Designing a minibinder against a Negativicutes thioesterase domain-containing protein

Target: MDFPLTQRQQEIIRFYHLNPFIEYLHAAVVPKPDGTVELRLTIEPEHTNLYNIVHGGVLMTLVDTAMGAAALARNKKVVTMSLSMDFMHAVPLAKTIIATGICLHDGKHAMTLESEIKDEDGKIYAKGHGTFYVLGKFLEDEE

Starting binder, 84 residues: SQTIDVGGYRFEADIRPSINPYGRVRVRVDLFLRDLASDTLYFVTFIEIFVDLKEGESGVDVEVFPRLNPDMSVDVEVEVRLSN

Here is the predicted structure of the unmutated complex.
């Protein structure tokens, strides 16, 4: 057995399974041992531009979602207030990329998070930084 | 979804096929193991399979074959069949 899932991780996975946009992109939510999740995407032709590299908007979606998932792992529902991206390397067709969220500031009304886009070898392709407005608790009965 | 009980454990497979507009299918399987005594749910693995539909094919049928080995490791096979 790999690792036990927390109740919160189970609800995060269910939340994103119900998200039609994540399903449309073929992005996958994968639980991590630390109680959080990561987003994975294997690049298909529909994700690429005329130069056969991934559209920046696809990378922004992964970063935004990964940061939002990190907020859910801290039991907070959020909406994005701002998002900025640095695109460092082109992501080619068929590459598998991974986005994880890291919380920099966990405030009562606002959160600051970041995320990196990496491949399976750890090469960094892009980095995002975002601020999020806190709408309330993700799971009311856990605390 | 597919479940299989083995001793005091239950395999729970969440099977999600998705078809894009060009006939490419992604089959995502998330495999979990539940300890029936404690109700603890474990993440085992995920599997992604991509197949292309051909003329006359409209979807896929998916079956998951997990096994719990004596050392508590898990082997899993996924069978994807194209359907009309």
């Amino acid at each position: 057995m790999d690792f036990p899932l927390t109740q919160r991780q189970q609800e995060i996975i269910r939340f994103y399974h119900l998200n039609p946009f994540i399903e449309y992109l073929h992005a996958a939510v994968v639980p991590k041992p630390d109680g959080t999740v990561e987003l994975r995407l294997t690049i298909e032709p529909e994700h690429t531009n005329l130069y056969n590299i991934v559209h920046g908007g696809v990378l922004m979606t992964l970063v935004d979602t990964a940061m939002g998932a990190a907020a859910l792992a801290r039991n907070k529902k959020v909406v994005t207030m701002s998002l900025s991206m640095d695109f460092m390397h082109a992501v080619p067709l068929a590459k598998t990329i991974i986005a994880t969220g890291i919380c920099l500031h966990d405030g009562k009304h606002a959160m600051t998070l970041e995320s990196e886009i990496k491949d399976e070898d750890g090469k960094i392709y892009a980095k995002g930084h975002g601020t999020f407005y806190v709408l309330g608790k993700f799971l009311e009965d856990e605390e | 979804s597919q479940t299989i009980d083995v001793g005091g454990y239950r395999f729970e497979a969440d099977i999600r096929p998705s078809i894009n507009p060009y006939g490419r299918v992604r089959v995502r399987v998330d495999l979990f193991l539940r300890d029936l005594a404690s109700d603890t749910l474990y993440f085992v693995t995920f599997i992604e399979i991509f197949v292309d539909l051909k003329e006359g094919e409209s979807g896929v049928d998916v079956e998951v074959f997990p096994r719990l080995n004596p050392d508590m490791s898990v082997d899993v096979e996924v069978e994807v069949r194209l359907s009309n």

The site spans the target's N-terminal stretch (M1 to L5), a strand surface including A28, V30, P31, R40 and T42, and nearby polar residues such as H17, E23, H26 and E44. The binder's fourth strand pairs with the N-terminal stretch through the backbones of L41 and F43, while its second and third strands supply mostly polar contacts. All structures and binding outcomes here come from computation, not experiment. Each candidate changes a binder residue in the incumbent, the best design so far.

F46->Y leaves the modelled interface about level with the starting design, and is not kept. Either ring, on the binder's fourth strand, lies against the target's V30 and R40, so the added hydroxyl appears tolerated without being useful.

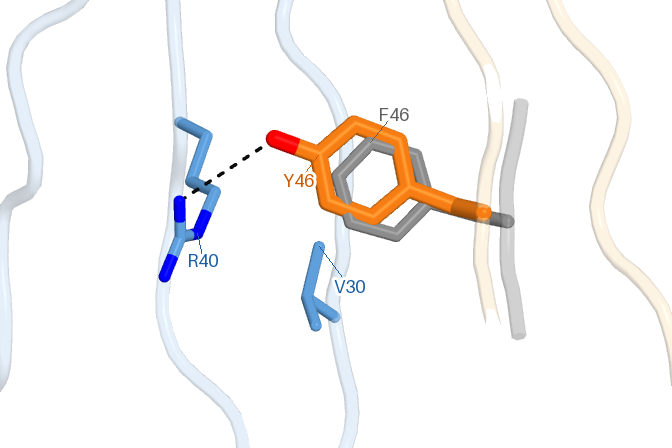
Binder F46->Y beside target V30 and R40, with the old side chain gray, the new one orange and target residues blue, as in all the close-ups. These views use one predicted model apiece and draw its polar contacts as dashes; the description keeps to bonds found in a majority of the models.

With F43->N, the modelled interface deteriorates sharply. The phenylalanine sits among the target's F3, L5, V30 and P31 and makes a backbone hydrogen bond to F3. The asparagine variant has no reliable pose, probably because a small polar amide cannot fill this hydrophobic patch.

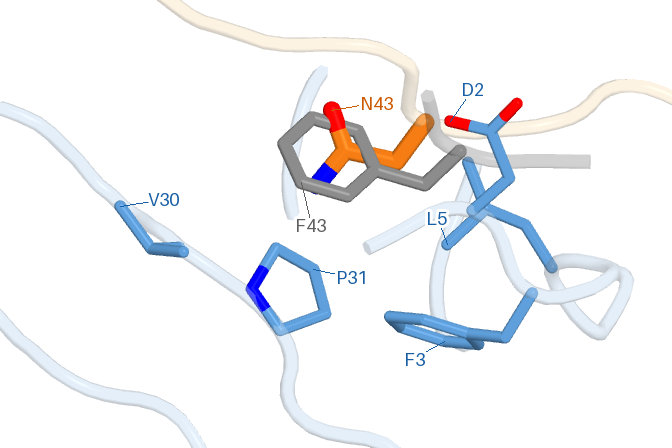
Binder F43->N with target D2, F3, L5, V30 and P31.

Y22->F makes little difference to predicted binding and is set aside. The tyrosine, in a binder loop, only grazes the target's E46, and phenylalanine has no consistent contact, so the hydroxyl seems dispensable.

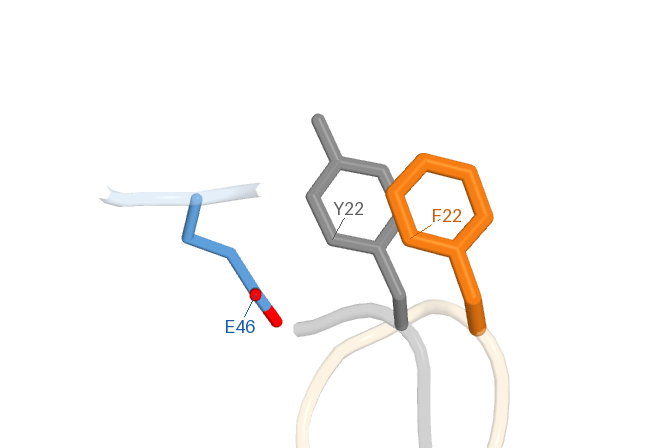
Binder Y22->F near target E46.

The L41->A candidate is predicted to bind more weakly. Leucine rests against the target's L5 and Q10 while its backbone pairs with L5. With alanine the binder cannot be placed with confidence, which suggests that the side chain's bulk helps hold the paired strands together.

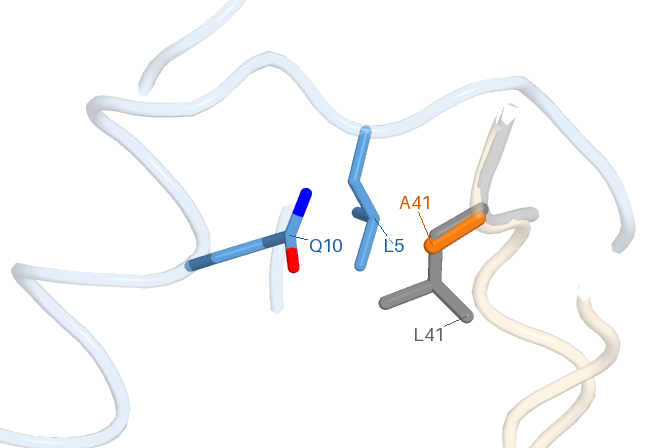
Binder L41->A with target L5 and Q10.

Predicted binding holds steady with Y9->F, and the starting design remains the incumbent. Neither residue at this second-strand position keeps in contact with the target.

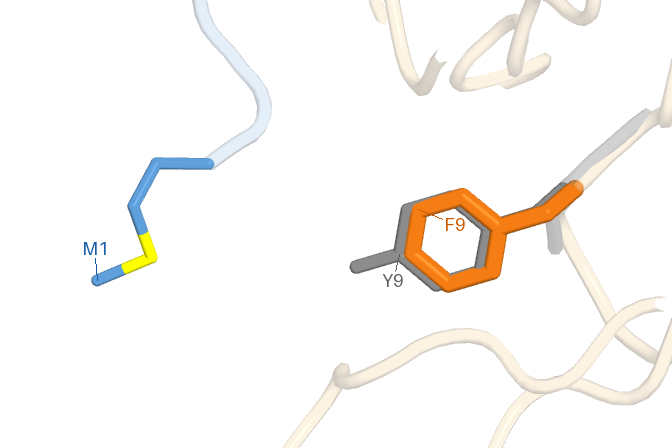
Binder Y9->F with target M1.

R28->N improves the modelled interface greatly and becomes the incumbent. On the binder's third strand, arginine lies against the target's A28, whereas asparagine only brushes H26 and A28. The gains are elsewhere: binder R26 now hydrogen-bonds to the backbone of target T42 and lies against E44, and binder N20 hydrogen-bonds to E44. In exchange, the binder loses the hydrogen bond from S18 to H26 and the salt bridges from R24 to E44 and R26 to E23. Removing a long, charged neighbor may let R26 settle into a better position.

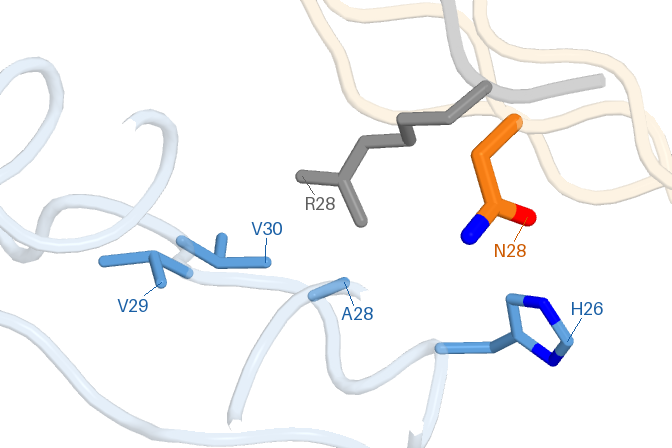
Binder R28->N with target H26, A28, V29 and V30.

Adding D30->M gives a design predicted to bind more tightly, and it takes over as incumbent, carrying N28 with it. Aspartate, further along the third strand, has only glancing contact with the target's H17 and V29. Methionine settles against V30 and P31, plausibly extending the hydrophobic cluster around binder F43. Binder D14 also regains its hydrogen bond to H17, and R24 its salt bridge to E44.

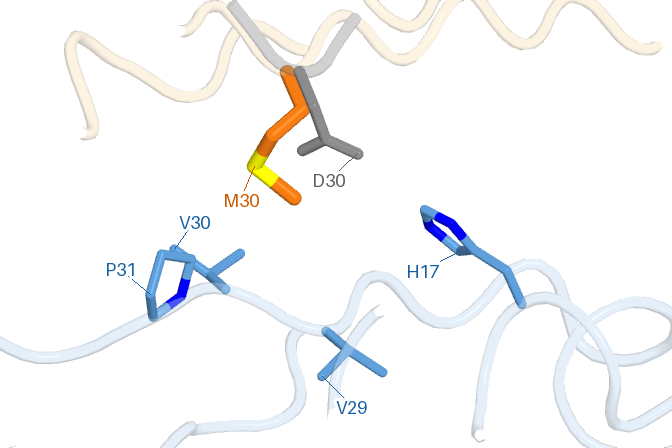
Binder D30->M with target H17, V29, V30 and P31.

Y42->L is predicted to bind far more weakly than this incumbent. The tyrosine, in the paired part of the fourth strand, covers the target's M1, F3 and P4. Leucine yields no dependable pose, so hydrophobicity alone seems a poor substitute for the broad ring.

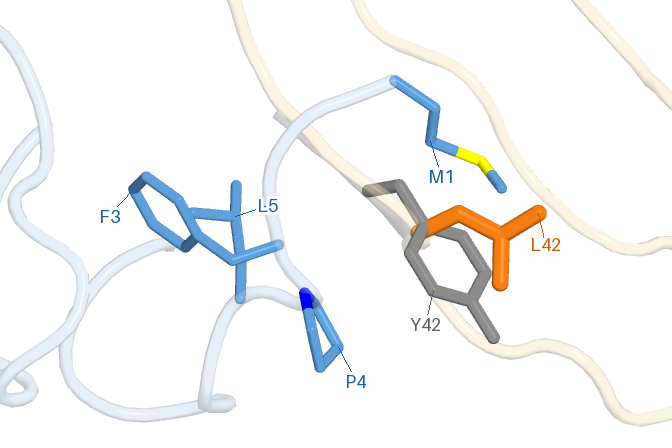
Binder Y42->L, laid onto the incumbent's pose, with target M1, F3, P4 and L5.

The modelled interface deteriorates heavily with F43->I. Isoleucine still touches the target's F3, L5 and P31 and keeps the backbone bond to F3, but it loses V30 and the backbone bond that the incumbent makes to D2. The salt bridge from binder R24 to E44 also goes. Taken with the asparagine result, this suggests that the patch needs the reach of a ring as well as a nonpolar surface.

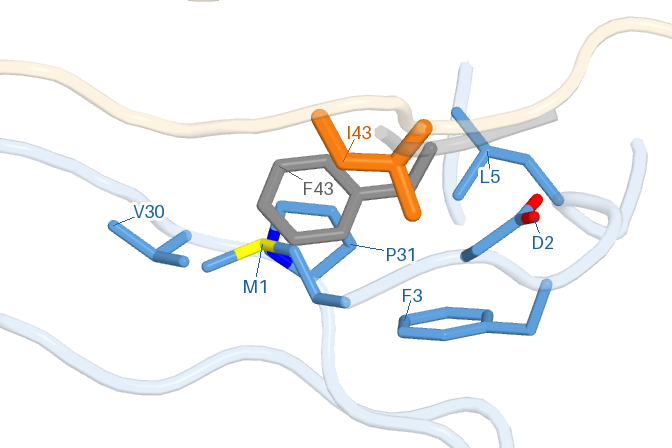
Binder F43->I with target M1, D2, F3, L5, V30 and P31.

R16->K leaves predicted binding essentially unchanged and is not adopted. On the second strand, lysine reproduces arginine's hydrogen bond and packing with the target's H17 and its salt bridge with E23, although binder D14 loses its bond to H17. Either long, positive side chain appears to serve.

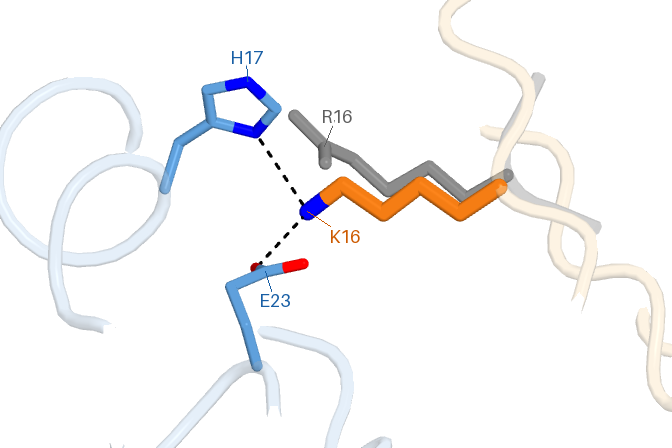
Binder R16->K with target H17 and E23.

For Y22->L, the modelled interface is much the same, so tyrosine stays. In the incumbent this loop residue leans on the target's P45, and leucine does likewise, apparently without needing a ring.

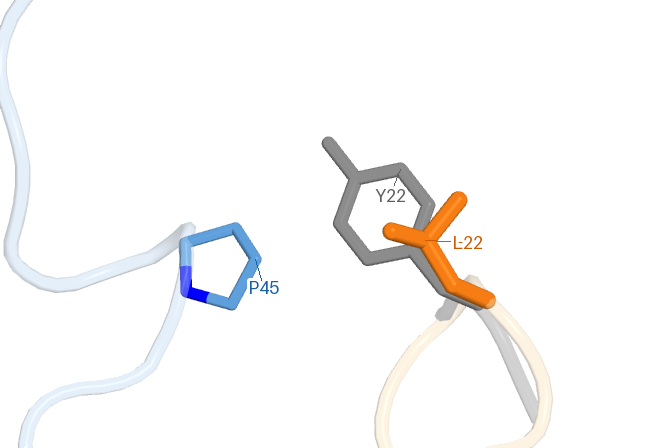
Binder Y22->L beside target P45.

R26->M brings a steep deterioration in the modelled interface. Methionine keeps arginine's contact with the target's H26 but cannot donate the hydrogen bond to the T42 backbone. Binder S18 gains contact with H26, while further away M30 loses V30, Y42 loses M1 and F43 loses its backbone bond to D2. The arginine may therefore help seat the whole binder.

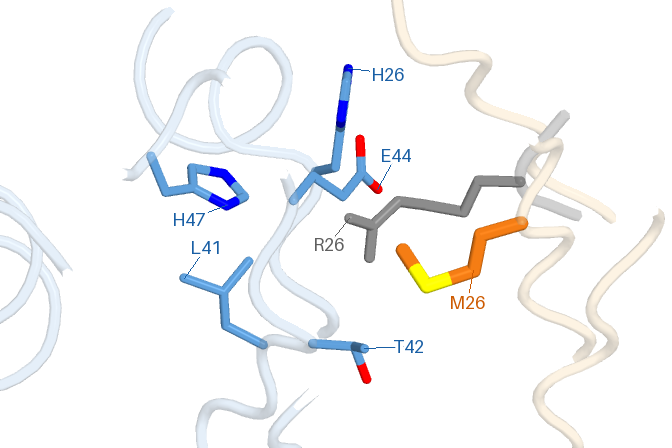
Binder R26->M with target H26, L41, T42, E44 and H47.

With R26->Q, the binder is predicted to bind much more weakly. Glutamine also touches H26 and misses the T42 backbone, even though it can donate hydrogen bonds. New contacts with H26 from binder R16 and S18 do not compensate, and Y42 again loses M1, F43 loses D2, and F50 parts from E44. The two replacements together point to arginine's long reach and charged, hydrogen-bonding tip as the likely requirement.

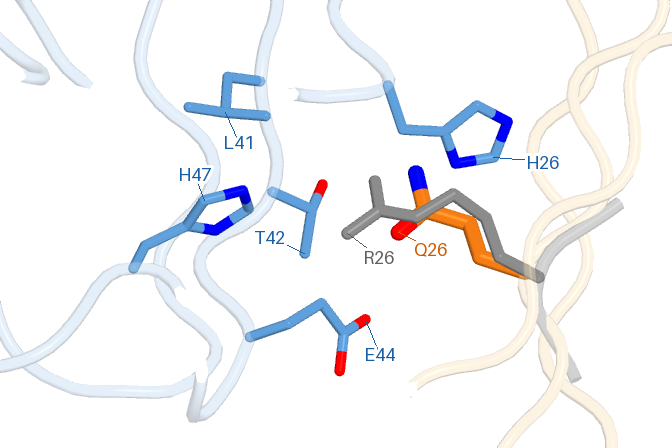
Binder R26->Q with target H26, L41, T42, E44 and H47.

M72->K has no appreciable effect on predicted binding, and the incumbent stands. Both residues, on the binder's sixth strand, touch the target's M1. The lysine variant adds a backbone hydrogen bond to M1, but this extra contact at the chain's tip brings no evident benefit.

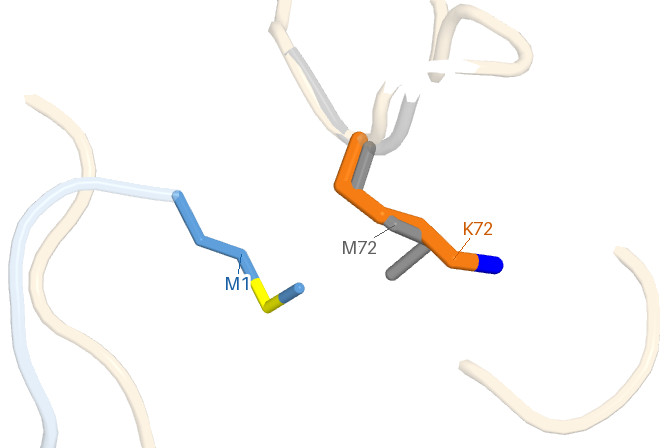
Binder M72->K beside target M1.

The M30->E candidate is predicted to bind more weakly. Glutamate gives up methionine's packing on the target's V30 and P31 and hydrogen-bonds to H17, while binder D14 loses its own bond to that histidine. Both acidic residues seen here trail methionine, which suggests that covering the nonpolar surface is worth more than a polar contact.

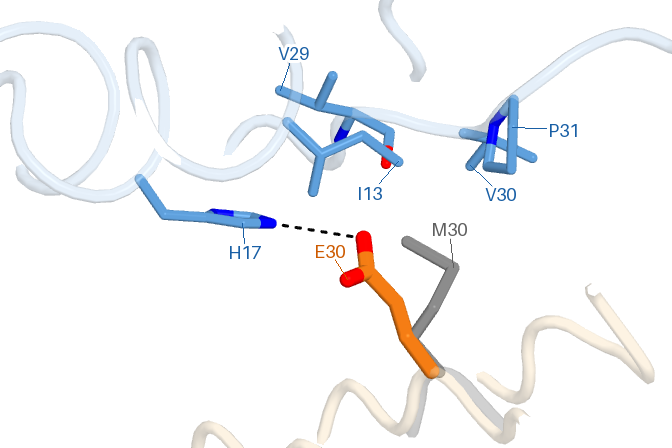
Binder M30->E with target I13, H17, V29, V30 and P31.

Y42->I causes the modelled interface to deteriorate substantially. Isoleucine retains the target's F3 and P4 but no longer reaches M1. Binder F43 loses its backbone bond to D2, M30 loses V30, and R24 loses its salt bridge to E44. As with leucine, a smaller aliphatic side chain seems unable to support the target's N-terminus the way tyrosine does.

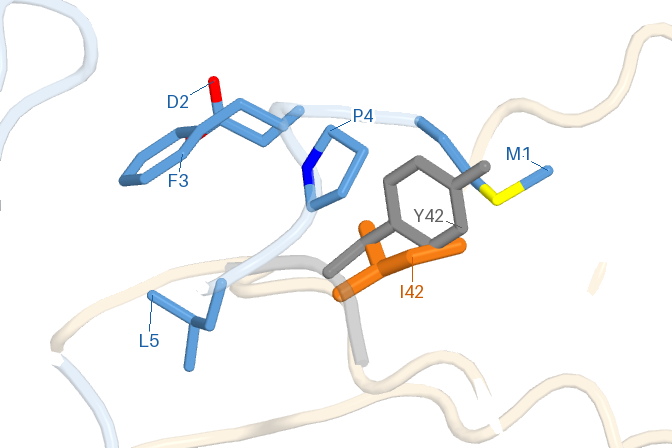
Binder Y42->I with target M1, D2, F3, P4 and L5.

The best design overall is the starting binder with R28->N + D30->M. It has a confidently modelled interface and is predicted to bind far more tightly than the start.

Final binder: SQTIDVGGYRFEADIRPSINPYGRVRVNVMLFLRDLASDTLYFVTFIEIFVDLKEGESGVDVEVFPRLNPDMSVDVEVEVRLSN

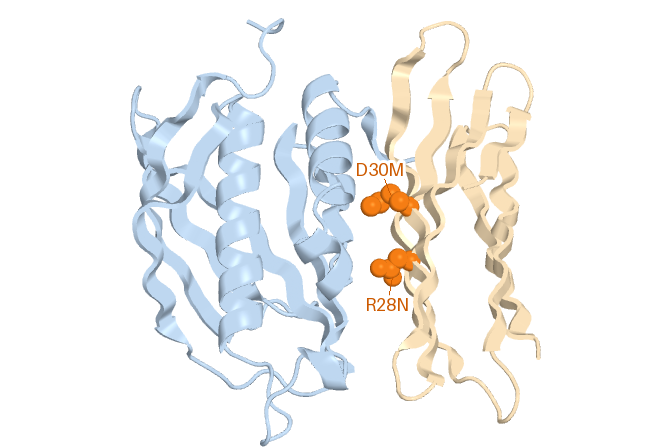
The whole final complex, with the target pale blue, the binder pale orange and the side chains that differ from the start as orange spheres.

The predictions favor a binder that pairs its fourth strand with the target's N-terminal stretch and backs that pairing with large side chains: leucine at 41 against L5 and Q10, tyrosine at 42 over M1, F3 and P4, and phenylalanine at 43 among F3, L5, V30 and P31. On the third strand, they favor nonpolar methionine at 30 against V30 and P31, arginine at 26 reaching the T42 backbone, and the shorter, neutral asparagine at 28. There is latitude at binder position 16, where arginine or lysine meets H17 and E23, and at 46, where phenylalanine or tyrosine fits. The changes tried at 9, 22 and 72 also matter little.

The models argue against trimming L41 to alanine, trading the rings at 42 and 43 for smaller side chains, placing an acid at 30, keeping arginine at 28, or replacing R26 with a shorter, uncharged residue.